Researcher: The target is a bacterial DUF2750 domain-containing protein.

Target sequence: MKARHNLNALEDRVRPIADLCLQCFDEEMSTAAAQAERFFSEVIAHGSVWSIQDGEGFPTSTNLDGETAMPFWSLESRAQKVIDNVIAYNSFRTRRIELSEFLDRWLSGLKRDGLAVGINWSGKRAIGYDMTPENVRTRIEISR

Starting binder: PIEEEIDENLDWLPELYDRSPNGELTEEDLEKYDSLKELAKMVKEELKEARKENDEEDVSVLKEVLKVLKFAIRRLKKRGRRRIHTRRF

The predicted pose of the binder on its target:
């Protein structure tokens, strides 16, 4: 019935770690949300989406759950920062995609290939939100 | 039970903050990722039961545990990224 009484013995160990994790978690989530919001507003305002490519094609990344995403940025400068600061991406160059081309061709191709859209990945680990191509399409269409 | 599993992970979790984000995951890291996901599910169920019983002390501890586990899972999940070239659309 009350097997959980032993949980109280953990409180003094958990609280300091939870406080540290909460600070890091809030900062990381706030950054990712802000970057996702900026992605949509900037893409609509500029009419373009930025990718990166090399001679072989466009990069993707797969997480531990087996989910694969291809990253895109709302500004060339955001993409260039990732190229400059993330070793895995150092060999890529930015590429501009017209918003109409992104909507008409790229999102459909990503869906066909089972890829998510990486949204304004940033930082030394190139992290951020990933969204389905259909959710990205809907979000852009509603905001236009 | 769940207390011992939580306690064991409290010893390991601070190390997560000190690891290089660019390093490759070890086999141990992959095993811990799966274990953390399972533990988080168990903690969520215990939290639901504690809320039904209005056990504020257990609710407080379990919420803090769950936050720690979710953070660890998220950091490990992101370290599994790799590059795959795709042609064109």
């Amino acid at each position: 019935m009350k097997a959980r009484h032993n949980l109280n013995a953990l409180e003094d160990r958990v609280r300091p770690i939870a406080d540290l994790c909460l600070q890091c978690f809030d900062e990381e989530m706030s950054t990712a949300a802000a970057q996702a919001e900026r992605f949509f507003s900037e893409v609509i305002a500029h009419g373009s989406v930025w990718s990166i490519q090399d001679g072989e094609g466009f990069p993707t990344s797969t997480n531990l759950d087996g989910e694969t995403a291809m990253p895109f940025w709302s500004l060339e400068s955001r993409a260039q920062k990732v190229i400059d600061n993330v070793i895995a991406y150092n060999s890529f160059r930015t590429r501009r995609i017209e918003l109409s081309e992104f909507l008409d061709r790229w999102l459909s191709g990503l869906k066909r290939d089972g890829l998510a859209v990486g949204i304004n990945w940033s930082g030394k680990r190139a992290i951020g939100y990933d969204m389905t191509p259909e959710n990205v399409r809907t979000r852009i269409e509603i905001s236009r | 039970p769940i207390e011992e599993e939580i306690d064991e992970n409290l010893d390991w979790l601070p190390e997560l903050y000190d690891r290089s984000p660019n390093g490759e995951l070890t086999e141990e890291d992959l095993e811990k990722y799966d274990s953390l996901k399972e533990l988080a599910k168990m903690v969520k169920e215990e939290l639901k039961e504690a809320r039904k019983e209005n056990d504020e002390e257990d609710v407080s501890v379990l919420k803090e545990v769950l936050k720690v586990l979710k953070f660890a899972i998220r950091r490990l999940k992101k370290r599994g990224r790799r590059r795959i070239h795709t042609r064109r659309f």

Modeller: Each structure and effect here comes from a computed assessment of the interface, not a measurement.

Researcher: What does L30M/R82A do to the starting binder?

Modeller: It is predicted to be neutral, so the start remains the running best. In helix 2, methionine only grazes target L64, where leucine nestled. Loop residue 82 skims target T60 and S61 with or without its long, charged side chain.

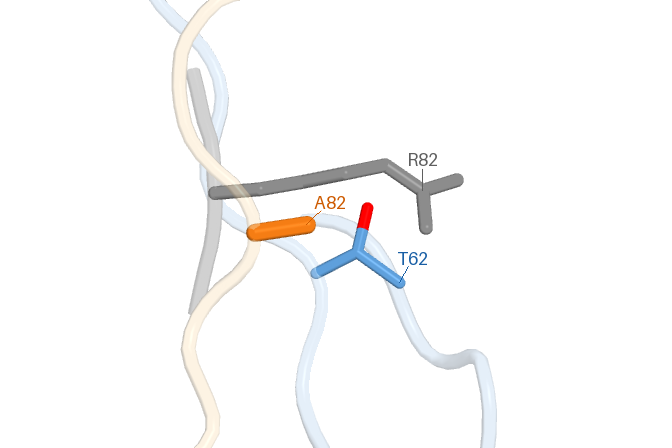
R82A near target T62, with the old side chain gray, the new one orange and the target blue. The close-ups each come from a single predicted structure, whose polar contacts are dashed; the text goes by what most predictions agree on, which may be fewer bonds.

Researcher: And Y33M/L76T/R82N?

Modeller: That underperforms in silico. Binder Y33 lay against target L64 and hydrogen-bonded to D65, while the other replaced residues made only glancing contact. The variant cannot be placed reliably, so the cause is unclear.

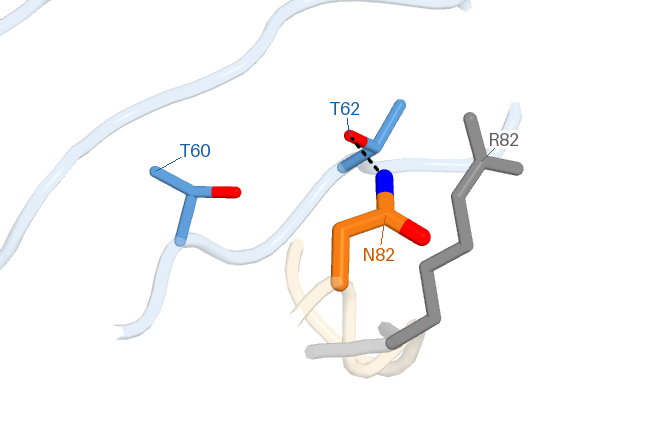
R82N with target T60 and T62.

Researcher: What about Y33F alone?

Modeller: A predicted gain, and it becomes the running best. This helix 2 ring still rests on target L64 and D65 but gives up the hydrogen bond. The ring apparently suffices there, though contacts also rearrange elsewhere, including a new backbone hydrogen bond from binder R79 to target R125.

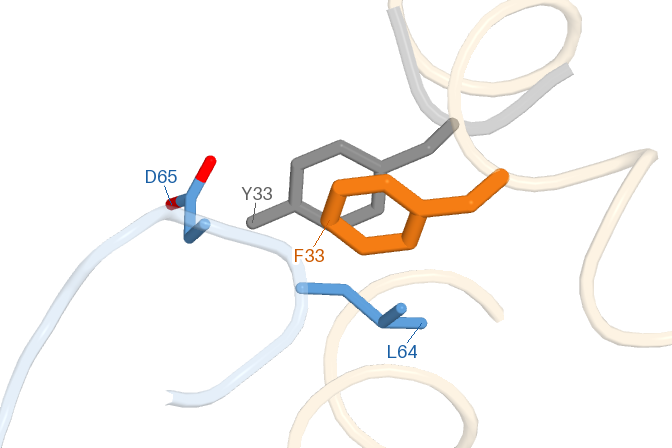
Y33F beside target L64 and D65.

Researcher: How does adding H85S/T86V/R88K fare?

Modeller: It outperforms the running best in silico and is kept. In the binder's strand, residue 85 still pairs with the backbone of target T60. Valine retains threonine's contacts with target E56, G57 and F58 and adds F92, while binder residue 88 stays peripheral. A methyl replacing a hydroxyl plausibly suits those aromatic neighbours, but no change is isolated.

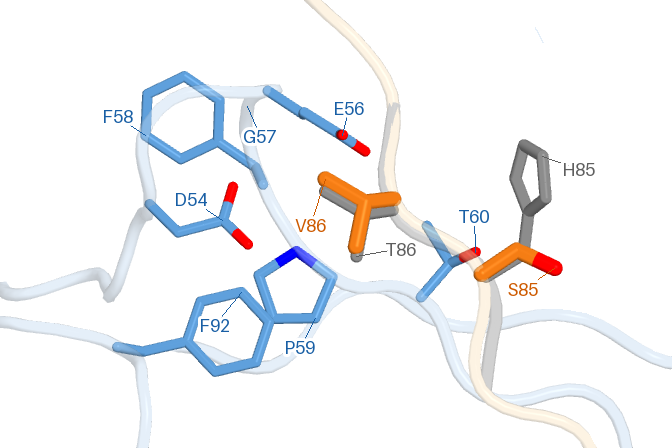
T86V and H85S with target G57, F58, T60 and F92.

Researcher: What happens with L10I/E64H?

Modeller: A large predicted loss. Binder L10, in helix 1, sat against target R13, V14 and I17, and binder E64, in helix 3, also met V14. No dependable arrangement emerges for the variant, so neither change can be singled out.

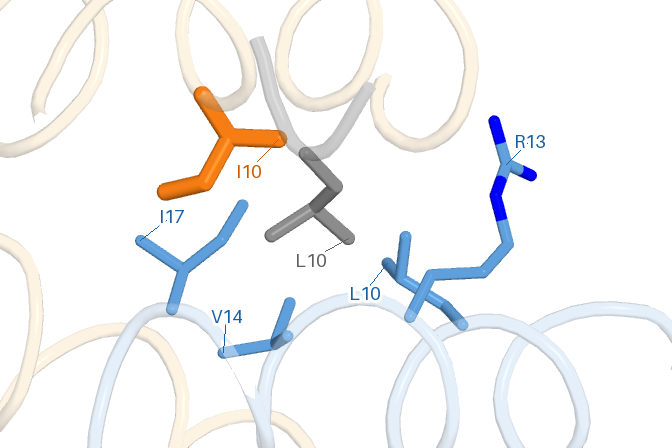
Binder L10I among target L10, R13, V14 and I17.

Researcher: And P14A/R87V?

Modeller: The pair is predicted to be beneficial and carries forward. Alanine keeps proline's contact with target I17 and may steady helix 1. Valine preserves backbone pairing with target F58 and contact with T60, although arginine's reach to target M70 and L115 and its salt bridge to D113 go. Valine's preference for strands could compensate.

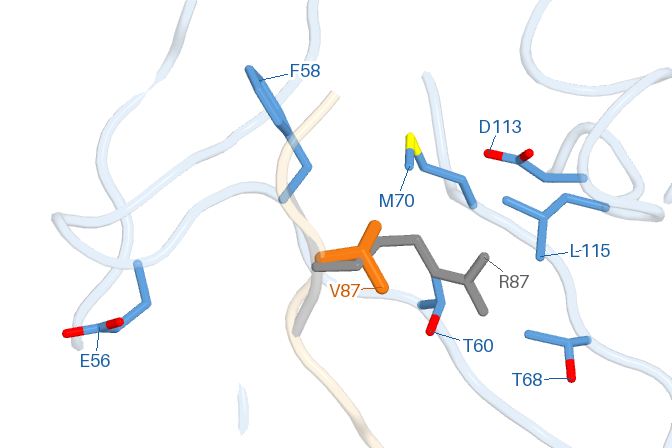
R87V with target F58, T60, M70, D113 and L115.

Researcher: What does L10I/V65T give?

Modeller: A design less likely to bind, by the model. Isoleucine loses target V14, and threonine in helix 3 only brushes that same residue, which valine covered. Together they seem to loosen a hydrophobic patch shared by binder helices 1 and 3.

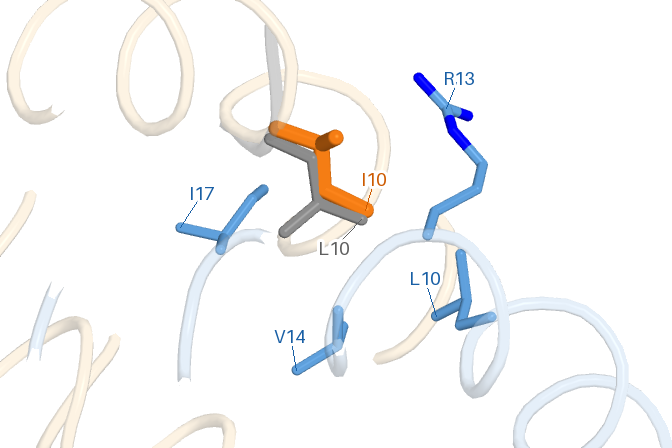
Binder L10I near target L10, R13, V14 and I17.

Researcher: How about R75K?

Modeller: It makes little predicted difference and is not kept. Arginine in helix 3 formed a salt bridge with target E28, whereas lysine finds no lasting partner. That bridge looks dispensable, at least while the position stays positive.

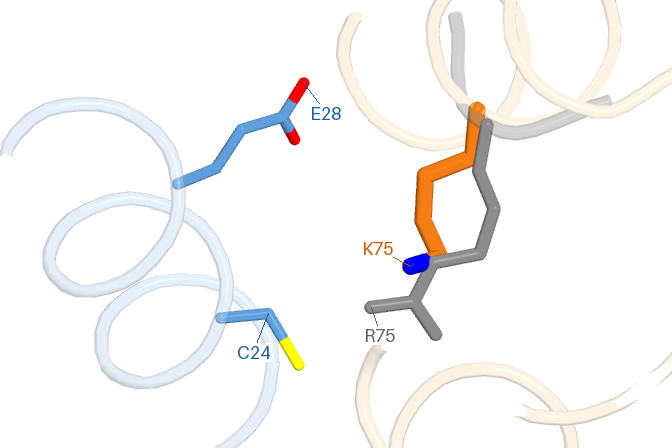
R75K with target C24 and E28.

Researcher: And D11P/K77I?

Modeller: That is predicted to be strongly deleterious. Proline removes the salt bridge to target R13. Isoleucine in helix 3 still touches target N63 and D65 but cannot pair with the charges of D65 and E67. The binder also shifts on the target, perhaps because those anchors are gone or because proline distorts helix 1.

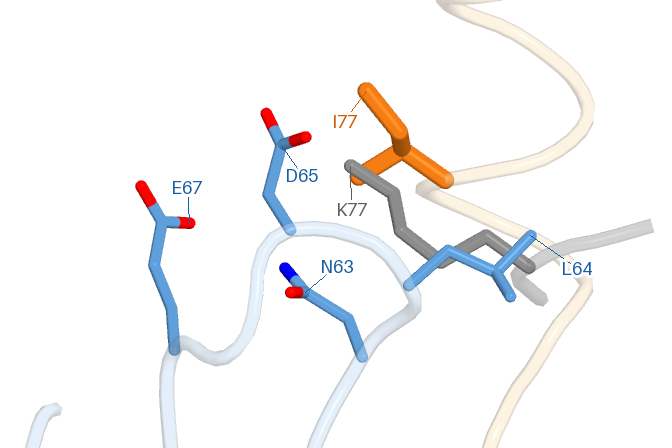
K77I beside target N63, L64, D65 and E67.

Researcher: What comes of R75V/R79Y/S85V?

Modeller: It underperforms badly in silico. Binder V75 loses the bridge to target E28, and binder F71 loses E28 too. Tyrosine lies closer against target R125 and I127 than arginine did, and the strand keeps its hydrogen bonds to target T60. Since R75K shed the bridge harmlessly, that alone is an unlikely explanation.

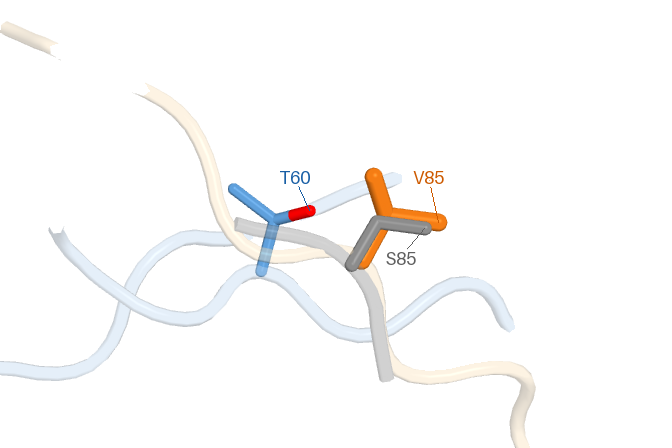
S85V with target T60.

Researcher: What about A14F/K78R/I84F?

Modeller: The prediction is neutral, so the running best stands. Binder F14 adds target L20 to I17, and residue 78 moves from target G128 to Y129. In the strand, F84 extends beyond target Y89 to P59, A88 and F92. Larger rings fit, but the extra contact brings no net advantage in this combination.

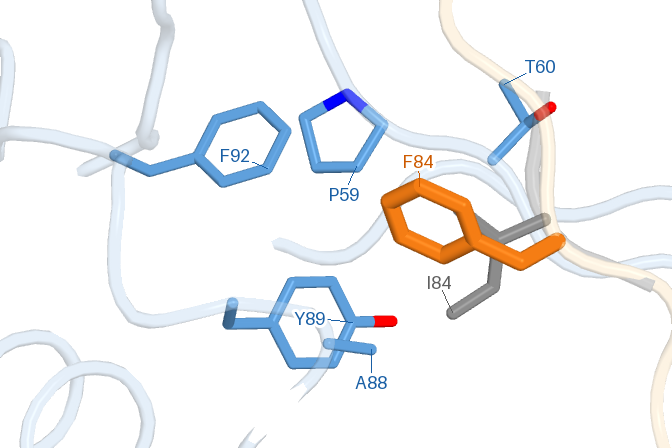
I84F among target P59, A88, Y89 and F92.

Researcher: And E3N?

Modeller: Neither a gain nor a loss is predicted, and it is left out. Near the start of helix 1, glutamate touched target H5, N6 and L7, while the shorter asparagine keeps only L7. This edge appears tolerant.

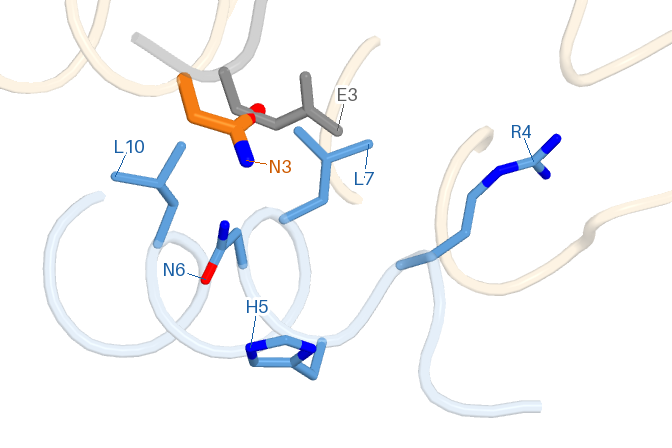
E3N near target H5, N6 and L7.

Researcher: How does G23S/V86Y do?

Modeller: It is predicted to be deleterious. Loop residue 23 has no stable target partner either way. Tyrosine gains a hydrogen bond to target D54 but gives up valine's contacts with G57 and F58, suggesting that a compact side chain fits better beside the target's strand.

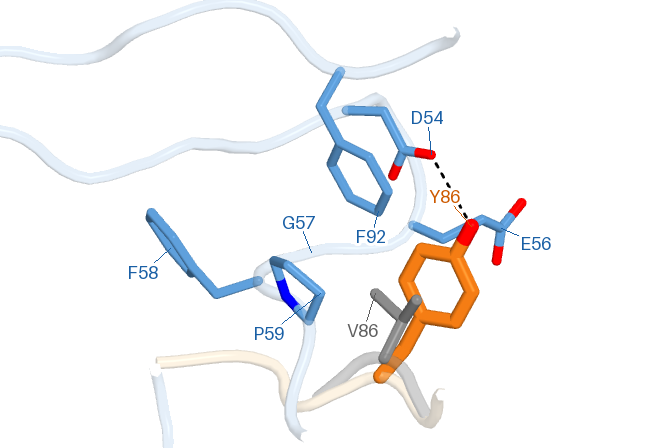
V86Y with target D54, G57, F58 and F92.

Researcher: What of I2Y/R75L?

Modeller: By the model, it is much less likely to bind. Binder residue 2 only skirts target L7 before and after. Leucine drops the bridge to target E28, and binder F71 again loses E28. With lysine tolerated, I infer that position 75 prefers a positive or polar residue, though neither hydrophobic replacement appears alone.

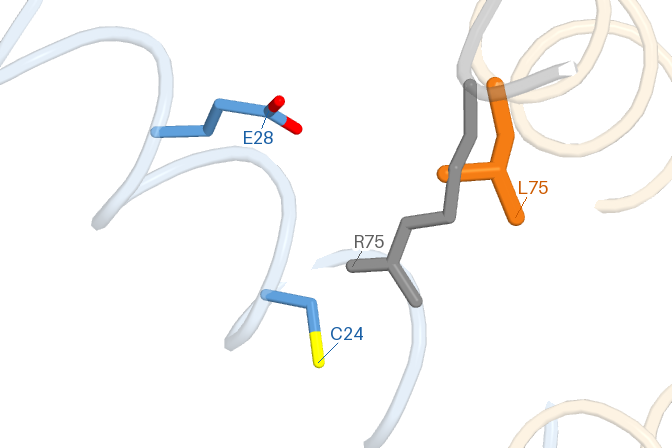
R75L beside target C24 and E28.

Researcher: And the trial with E24D/F71W/K77R?

Modeller: The predicted loss is large. Binder loop residue 24 keeps its salt bridge to target R125. Tryptophan in helix 3 retains target C21 and F25 but loses C24 and E28, while arginine bridges to target D65 but no longer E67. The bigger ring may fit poorly, or position 77 may need lysine's shape as well as its charge.

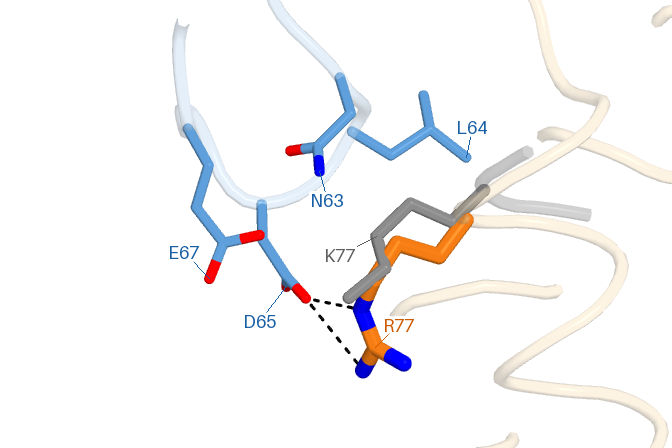
K77R with target N63, L64, D65 and E67.

Researcher: What does E57D/V61A do?

Modeller: It underperforms by a wide margin in silico. Both changes shorten helix 3 side chains. Aspartate loses glutamate's hydrogen bond to target N8, while alanine still meets target E11 and also touches L7. Reduced reach and hydrophobic bulk may matter, but the contacts hardly explain so large an effect.

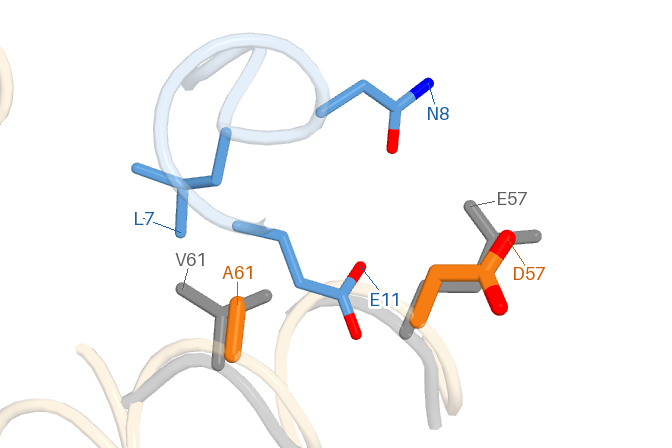
V61A and E57D near target L7, N8 and E11.

Researcher: How about R74F/R81P?

Modeller: This is more likely to bind, by the model, and becomes the running best. Both arginines made only faint contact. Phenylalanine in helix 3 now leans on target E28, and proline settles against target L64, possibly stiffening the loop before the binder's strand. Binder K78 replaces R75 as the salt-bridge partner of target E28, and binder E53 and D58 gain bridges to target R4. Either change could be responsible.

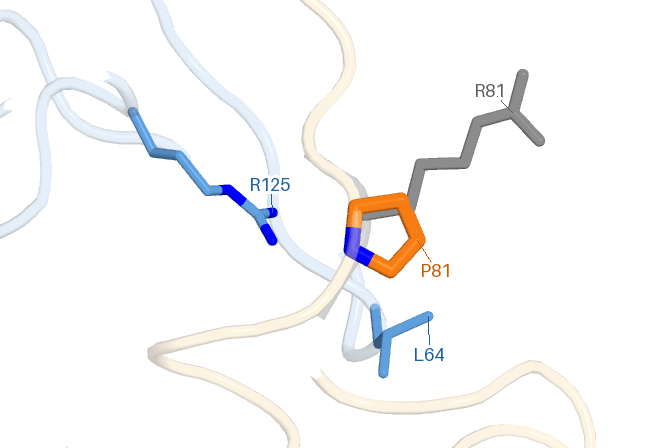
R81P with target L64 and R125.

Researcher: And E64Y?

Modeller: It is predicted to be neutral and is not adopted. Tyrosine keeps this helix 3 position's contact with target A18 and adds a hydrogen bond to target R15, so glutamate does not seem essential here.

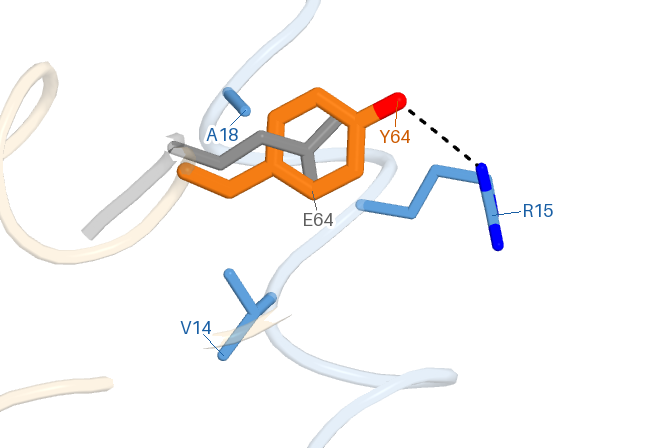
E64Y beside target V14, R15 and A18.

Researcher: Which design is best overall?

Modeller: The one carrying Y33F, H85S/T86V/R88K, P14A/R87V and R74F/R81P. It far outperforms the start in silico, and its interface is confidently predicted.

Final binder: PIEEEIDENLDWLAELYDRSPNGELTEEDLEKFDSLKELAKMVKEELKEARKENDEEDVSVLKEVLKVLKFAIFRLKKRGPRRISVVKF

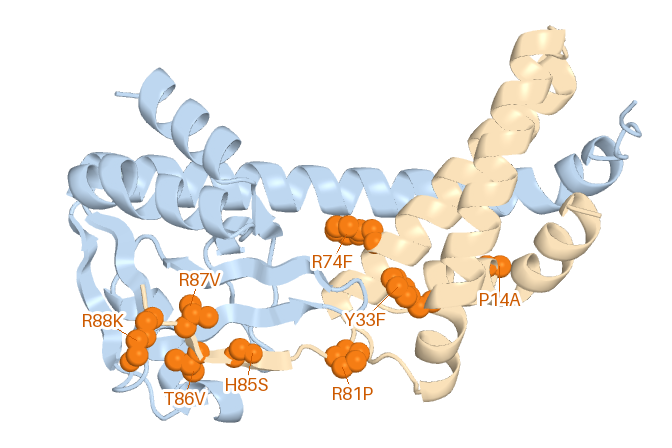
The whole final complex, with the target pale blue, the binder pale orange and side chains that differ from the start as orange spheres.

Researcher: What does this target want from a binder?

Modeller: The predictions favor hydrophobic cover along the target helix bearing V14, I17, C21 and F25, supplied by binder L10, V65, V68 and F71. They also favor a strand that pairs with the backbone of target F58, T60 and T62, with compact valines at binder positions 86 and 87. Beyond it, binder F89 rests against target M70, W106 and L110.

Around target L64, the preferred design has phenylalanine at 33 and proline at 81. Complementary charges border these patches: binder D7 and D11 face target R13, binder K77 faces target D65 and E67, and binder K78 faces target E28. The predictions also favor keeping binder E57 and V61, and a positive residue at 75.

They disfavor designs with proline at binder position 11, isoleucine at 10, threonine at 65, bulkier rings at 71 or 86, hydrophobic residues at 75, or isoleucine or arginine at 77. Each of those warnings comes from combined changes, so the blame on any one residue remains an inference.